User: The target is 2-C-methyl-D-erythritol 2,4-cyclodiphosphate synthase: MNPLRIGHGYDLHRLEPGLPLVVCGERLEHDRGCAAHSDGDVVYHAVTDAILGALAQEDIGQLFPDDAPEWKDADSRLFVAEAVRRMHTAGYTLGNIDVTVILQRPKMSPHKAAMRDNLVALLQTDPGNVNLKAKTHEKVDSLGDNRSIACHVVVLLQTT

The starting minibinder is: GEIDEEKVKKMLEKFSDDDLIELALRLYRYLRSGKPSEEEKEYARQFIKIVNKEMRRRRRRKRQ

How does it sit?

Reply: Its second helix lays Ile21, Ala24 and Leu25 against target Leu78, while Tyr28 reaches target Leu63, Phe64, Trp71 and Glu82. Its third helix follows the target from Pro69 to Asp75. All structures and binding changes here are computed, not measured.

User: What does Leu25 to Tyr do?

Reply: It is predicted to impair binding. Tyrosine keeps leucine's contacts with target Leu78, Ala81 and Glu82 and adds hydrogen bonds to Glu82 and Arg85. However, binder Asp17 loses its salt bridge and Tyr28 its hydrogen bond, suggesting that the ring shifts the helix. The parent sequence, meaning the best design so far, stays unchanged.

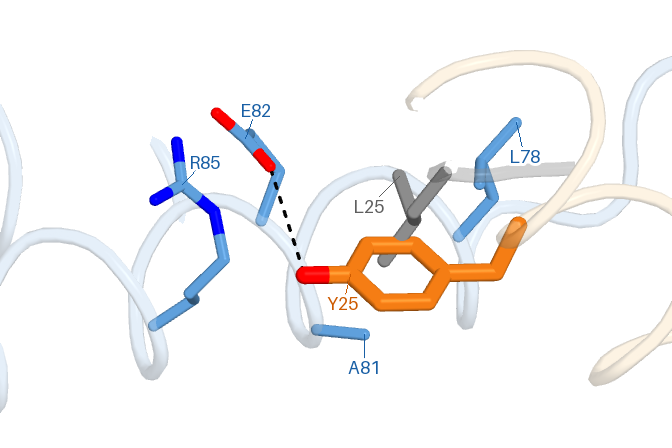
Leu25 to Tyr, with the old side chain gray, the new orange, and target Leu78, Ala81, Glu82 and Arg85 blue. Each close-up shows one of several predicted models, with close polar atoms joined by dashes; the discussion ignores those that don't recur across predictions.

User: And Leu25 to Asp, Arg29 to Pro, Met55 to Ile and Arg56 to Leu together?

Reply: Predicted affinity is far lower, and the mutant cannot be placed reliably. Burying a charge or putting proline in a helix could be responsible.

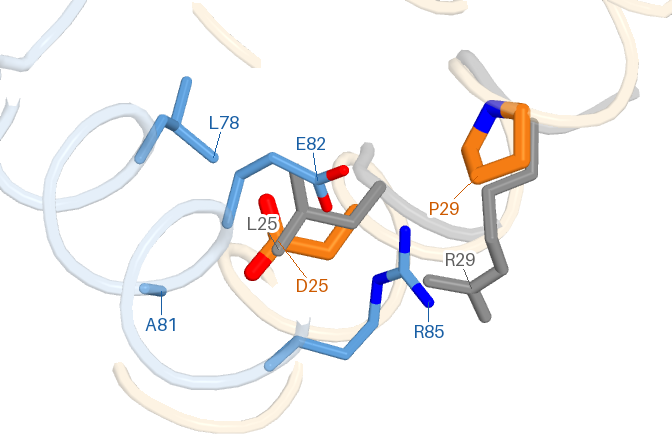
Leu25 to Asp and Arg29 to Pro, overlaid on the parent pose near target Leu78 and Arg85.

User: Arg29 to Gln?

Reply: This is expected to hurt. Glutamine still touches target Arg85 and removes a like-charge pairing, so the contacts do not explain the result.

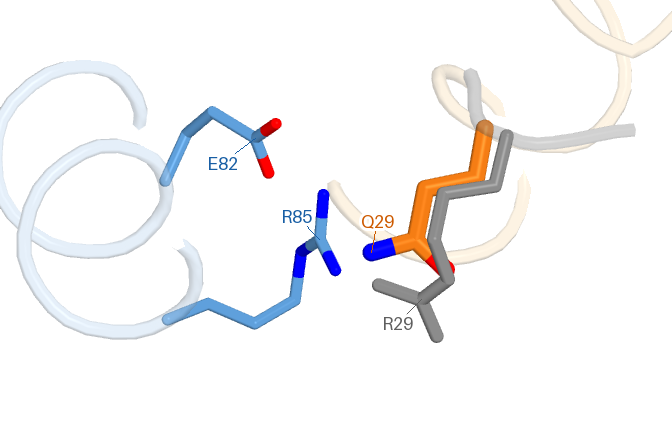
Arg29 to Gln beside target Glu82 and Arg85.

User: What about Tyr28 to Val?

Reply: The modelled interface deteriorates. Valine retains target Trp71 but loses Phe64, Glu82 and the hydrogen bond to Leu63's backbone, probably because it is too short.

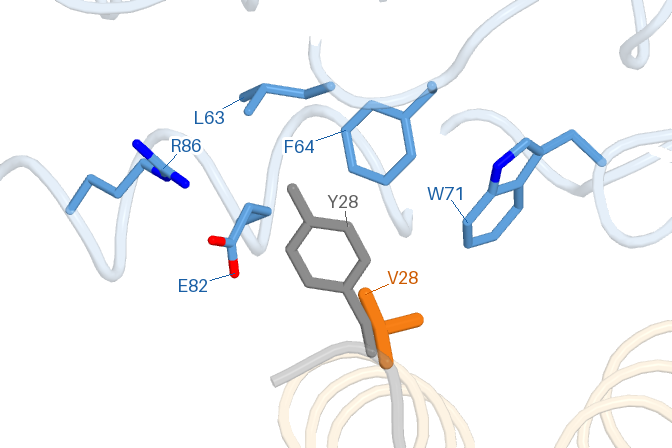
Tyr28 to Val among target Leu63, Phe64, Trp71 and Glu82.

User: Asn52 to Val?

Reply: It is predicted to improve binding greatly, and joins the parent sequence. Valine gives up a hydrogen bond to target Glu70's backbone but stays against Ala74, while binder Arg56 trades its backbone hydrogen bond with target Asp73 for a salt bridge. A small nonpolar group may suit this spot because it sheds water more easily.

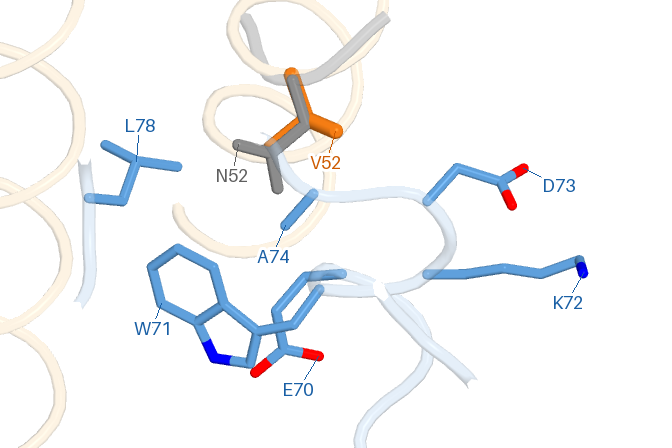
Asn52 to Val near target Glu70, Asp73 and Ala74.

User: Tyr28 to Ile?

Reply: Predicted affinity is much lower. Isoleucine touches target Trp71 and Leu78 but, like valine, misses Leu63, Phe64 and Glu82. The position seems to need reach and a polar tip.

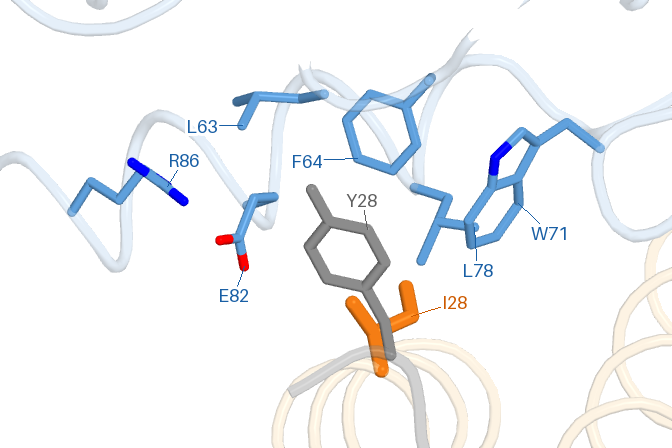
Tyr28 to Ile among target Leu63, Phe64, Trp71 and Leu78.

User: How about Arg29 to Glu, Arg45 to Gln, Met55 to Ile and Arg56 to Ser?

Reply: Together they are expected to hurt badly. Glu29 and Gln45 only graze target Arg85 and Glu70, and Ser56 replaces the salt bridge to target Asp73 with a backbone hydrogen bond. Ile55 keeps methionine's partners. No single substitution can be blamed.

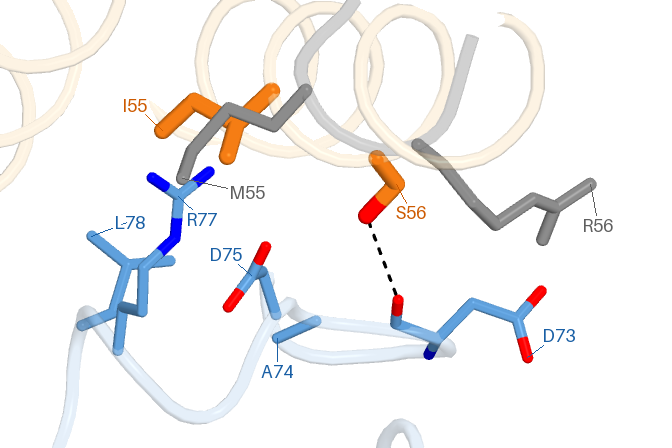
Met55 to Ile and Arg56 to Ser beside target Asp73, Asp75 and Leu78.

User: Asp17 to His, Val52 to Ile, Arg59 to Phe and Arg63 to Trp?

Reply: This mutant is predicted to be very damaging. Ile52 gains contact with target Trp71 and Leu78, and Trp63 with target Glu26. But salt bridges vanish, from binder position 17 to target Arg77 and from 59 to target Asp39 and Asp75, which may outweigh the added packing.

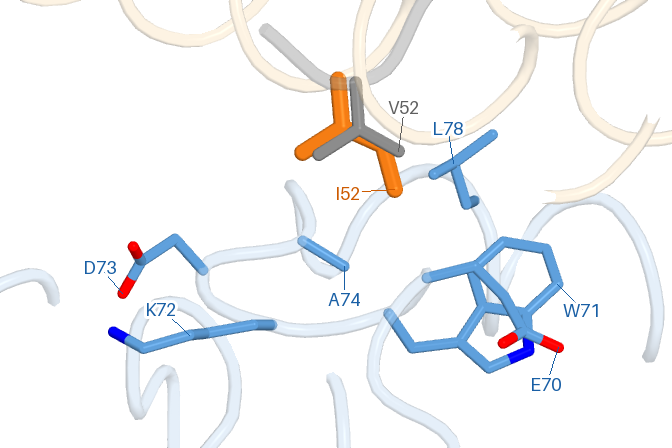
Val52 to Ile near target Trp71, Ala74 and Leu78.

User: Arg63 to Trp alone?

Reply: The modelled interface improves greatly, and Trp63 is carried forward. Arginine lay against the target's similarly charged Arg27. Tryptophan keeps that contact without the repulsion and adds target Val22, a plausible source of the gain. The previous mutant's trouble therefore probably came from its other substitutions.

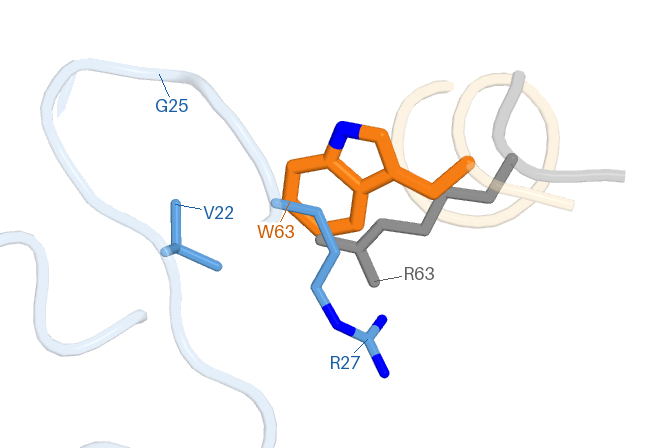
Arg63 to Trp beside target Val22, Gly25 and Arg27.

User: Leu25 to Asn?

Reply: Predicted affinity is lower. Asparagine hydrogen-bonds to target Leu78's backbone, apparently a poor exchange for leucine's fit against Ala81 and Glu82.

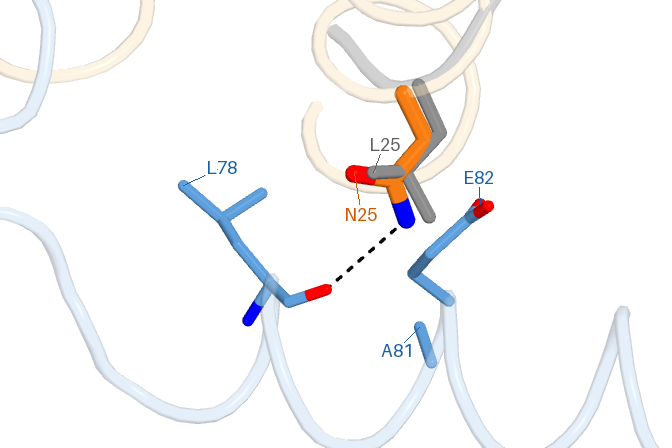
Leu25 to Asn facing target Leu78, Ala81 and Glu82.

User: Lys49 to Gln?

Reply: It is predicted to be tolerated, with little change. Both side chains rest on target Pro69 and Glu70, and glutamine's added hydrogen bond to Pro69's backbone brings no evident benefit. The parent sequence keeps lysine.

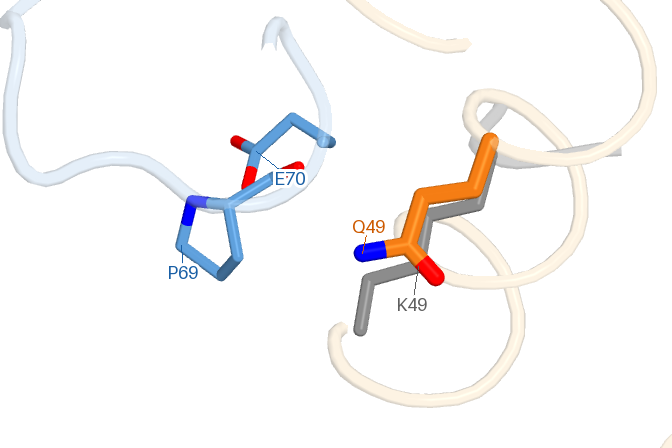
Lys49 to Gln beside target Pro69 and Glu70.

User: What of Ile50 to Leu, Val52 to Met, Lys53 to Glu and Trp63 to Tyr?

Reply: The modelled interface deteriorates sharply. Met52 reaches target Leu78 while binder Met55 loses it, possibly through crowding. Tyr63 keeps tryptophan's partners and hydrogen-bonds to target Gly25's backbone, and positions 50 and 53 make no lasting contact. The cause remains uncertain.

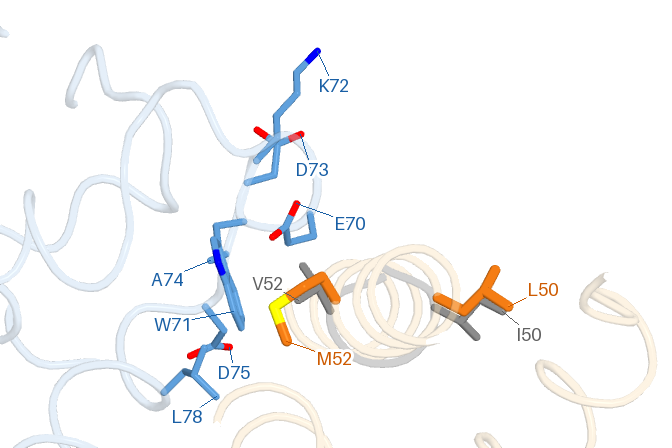
Val52 to Met and Ile50 to Leu, with target Ala74 and Leu78.

User: Arg32 to Tyr?

Reply: Predicted affinity is about the same, so arginine stays. Tyrosine merely brushes target Glu70. Losing the salt bridge to target Glu58 may be offset by relieving repulsion from target Arg86.

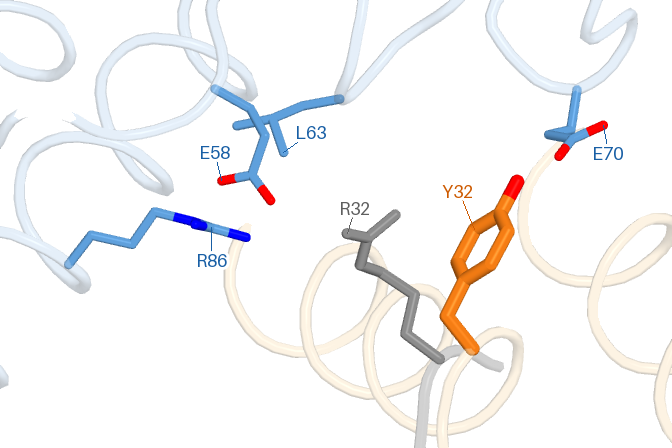
Arg32 to Tyr with target Glu58, Glu70 and Arg86.

User: Leu25 to Pro?

Reply: It is predicted to impair binding severely. Proline touches target Leu78 instead of Ala81, and binder Tyr28 loses target Phe64 and its hydrogen bond to Leu63. Lacking a backbone amide hydrogen, proline probably distorts the helix.

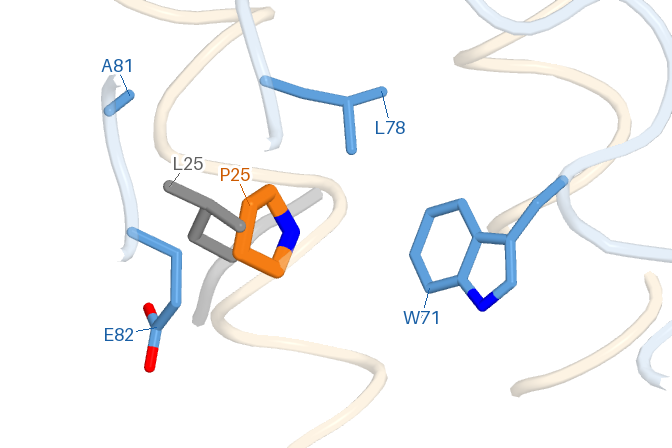
Leu25 to Pro near target Leu78, Ala81 and Glu82.

User: Ala24 to Trp, Leu25 to Lys, Arg45 to Tyr and Met55 to Asn?

Reply: These are expected to hurt greatly. No dependable bound arrangement emerges, so contacts cannot be compared. Added bulk and polarity around target Leu78 are possible causes.

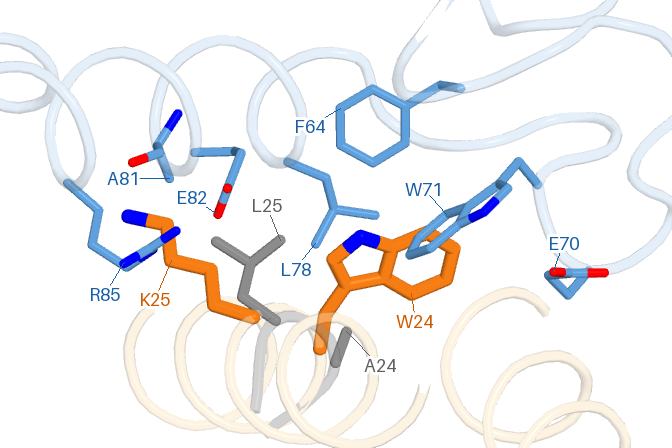
Ala24 to Trp and Leu25 to Lys, overlaid on the parent pose near target Trp71, Leu78 and Glu82.

User: Met55 to Leu?

Reply: This substitution is predicted to be neutral and is not kept. Leucine loses target Asp75 but holds Leu78, suggesting that the hydrophobic contact matters more.

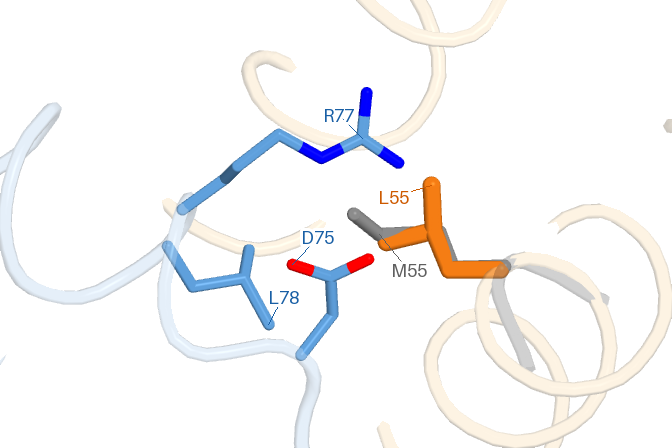
Met55 to Leu beside target Asp75 and Leu78.

User: Arg59 to Trp?

Reply: It is predicted to be damaging. The ring finds target Val22 and Gly25 but gives up salt bridges to Asp39 and Asp75, an acidic patch that seems to prefer a positive partner.

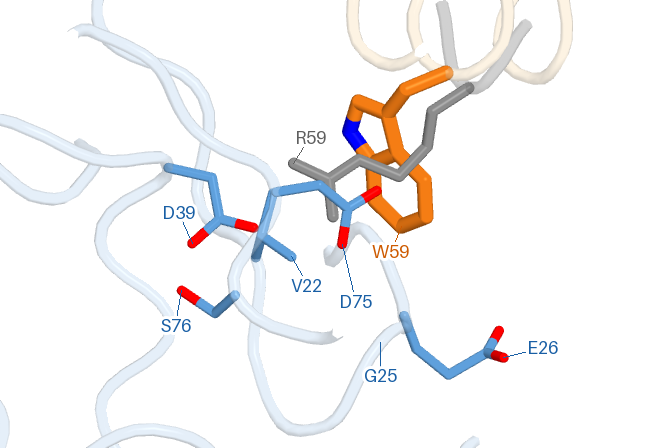
Arg59 to Trp among target Val22, Gly25, Asp39 and Asp75.

User: Glu22 to Asp, Tyr28 to Arg, Arg32 to Tyr and Arg56 to Lys?

Reply: The combination is expected to help, and becomes the parent sequence. Arg28 preserves the hydrogen bond to target Leu63 and the contacts with Phe64 and Trp71, adding a salt bridge to Glu82 despite nearby Arg86. Tyr32 hydrogen-bonds to target Glu70 and Trp71, Lys56 keeps the bridge to target Asp73, and Asp22 has no stable target partner. Tyr32 was neutral alone, so it may cooperate with Arg28, but neither can be credited separately.

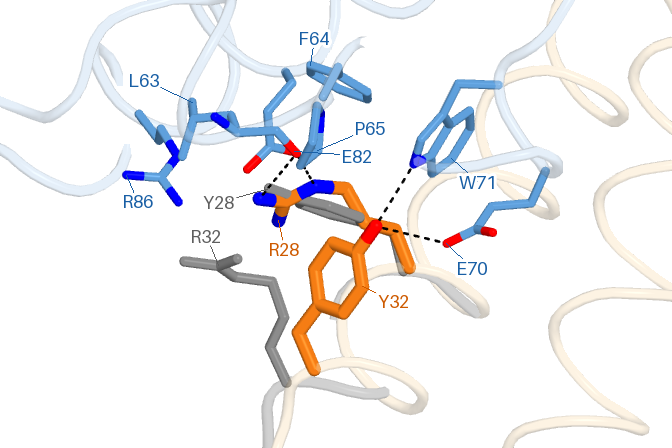
Tyr28 to Arg and Arg32 to Tyr among target Leu63, Glu70, Trp71 and Glu82.

User: Which design is best overall?

Reply: That mutant, with predicted affinity far higher than the starting design's. It carries Asp22, Arg28, Tyr32, Val52, Lys56 and Trp63: GEIDEEKVKKMLEKFSDDDLIDLALRLRRYLYSGKPSEEEKEYARQFIKIVVKEMKRRRRRKWQ

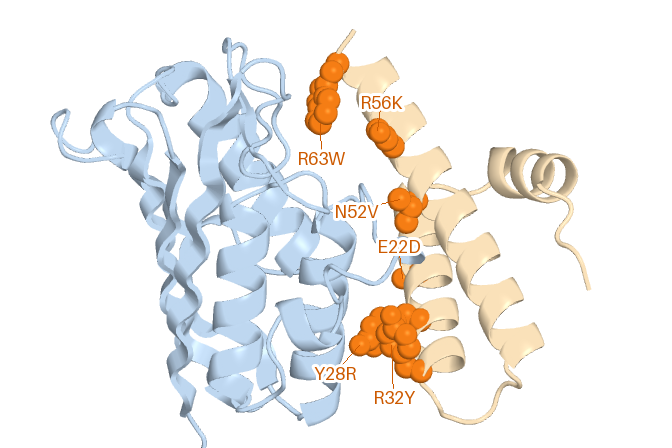
The final complex, with the target pale blue, the binder pale orange and substituted side chains as orange spheres.

User: What does this target want from a binder?

Reply: On the second helix, the predictions favor leucine at 25 against target Leu78 and Ala81, and a long side chain at 28 that lies along target Phe64 and Trp71 and donates a hydrogen bond to Leu63's backbone. Arginine is preferred over glutamine at 29.

On the third helix, they favor small, nonpolar valine at 52, although its contact with target Ala74 is absent from the final model, methionine or leucine at 55, and tryptophan at 63 against target Val22 and Arg27. They also support keeping complementary charges: Asp17 for target Arg77, lysine or arginine at 56 for target Asp73, and Arg59 for target Asp39 and Asp75.

They argue against proline in the second helix, polar or bulky residues at 25, short branched ones at 28, and trading the salt bridges at 59 for an aromatic ring.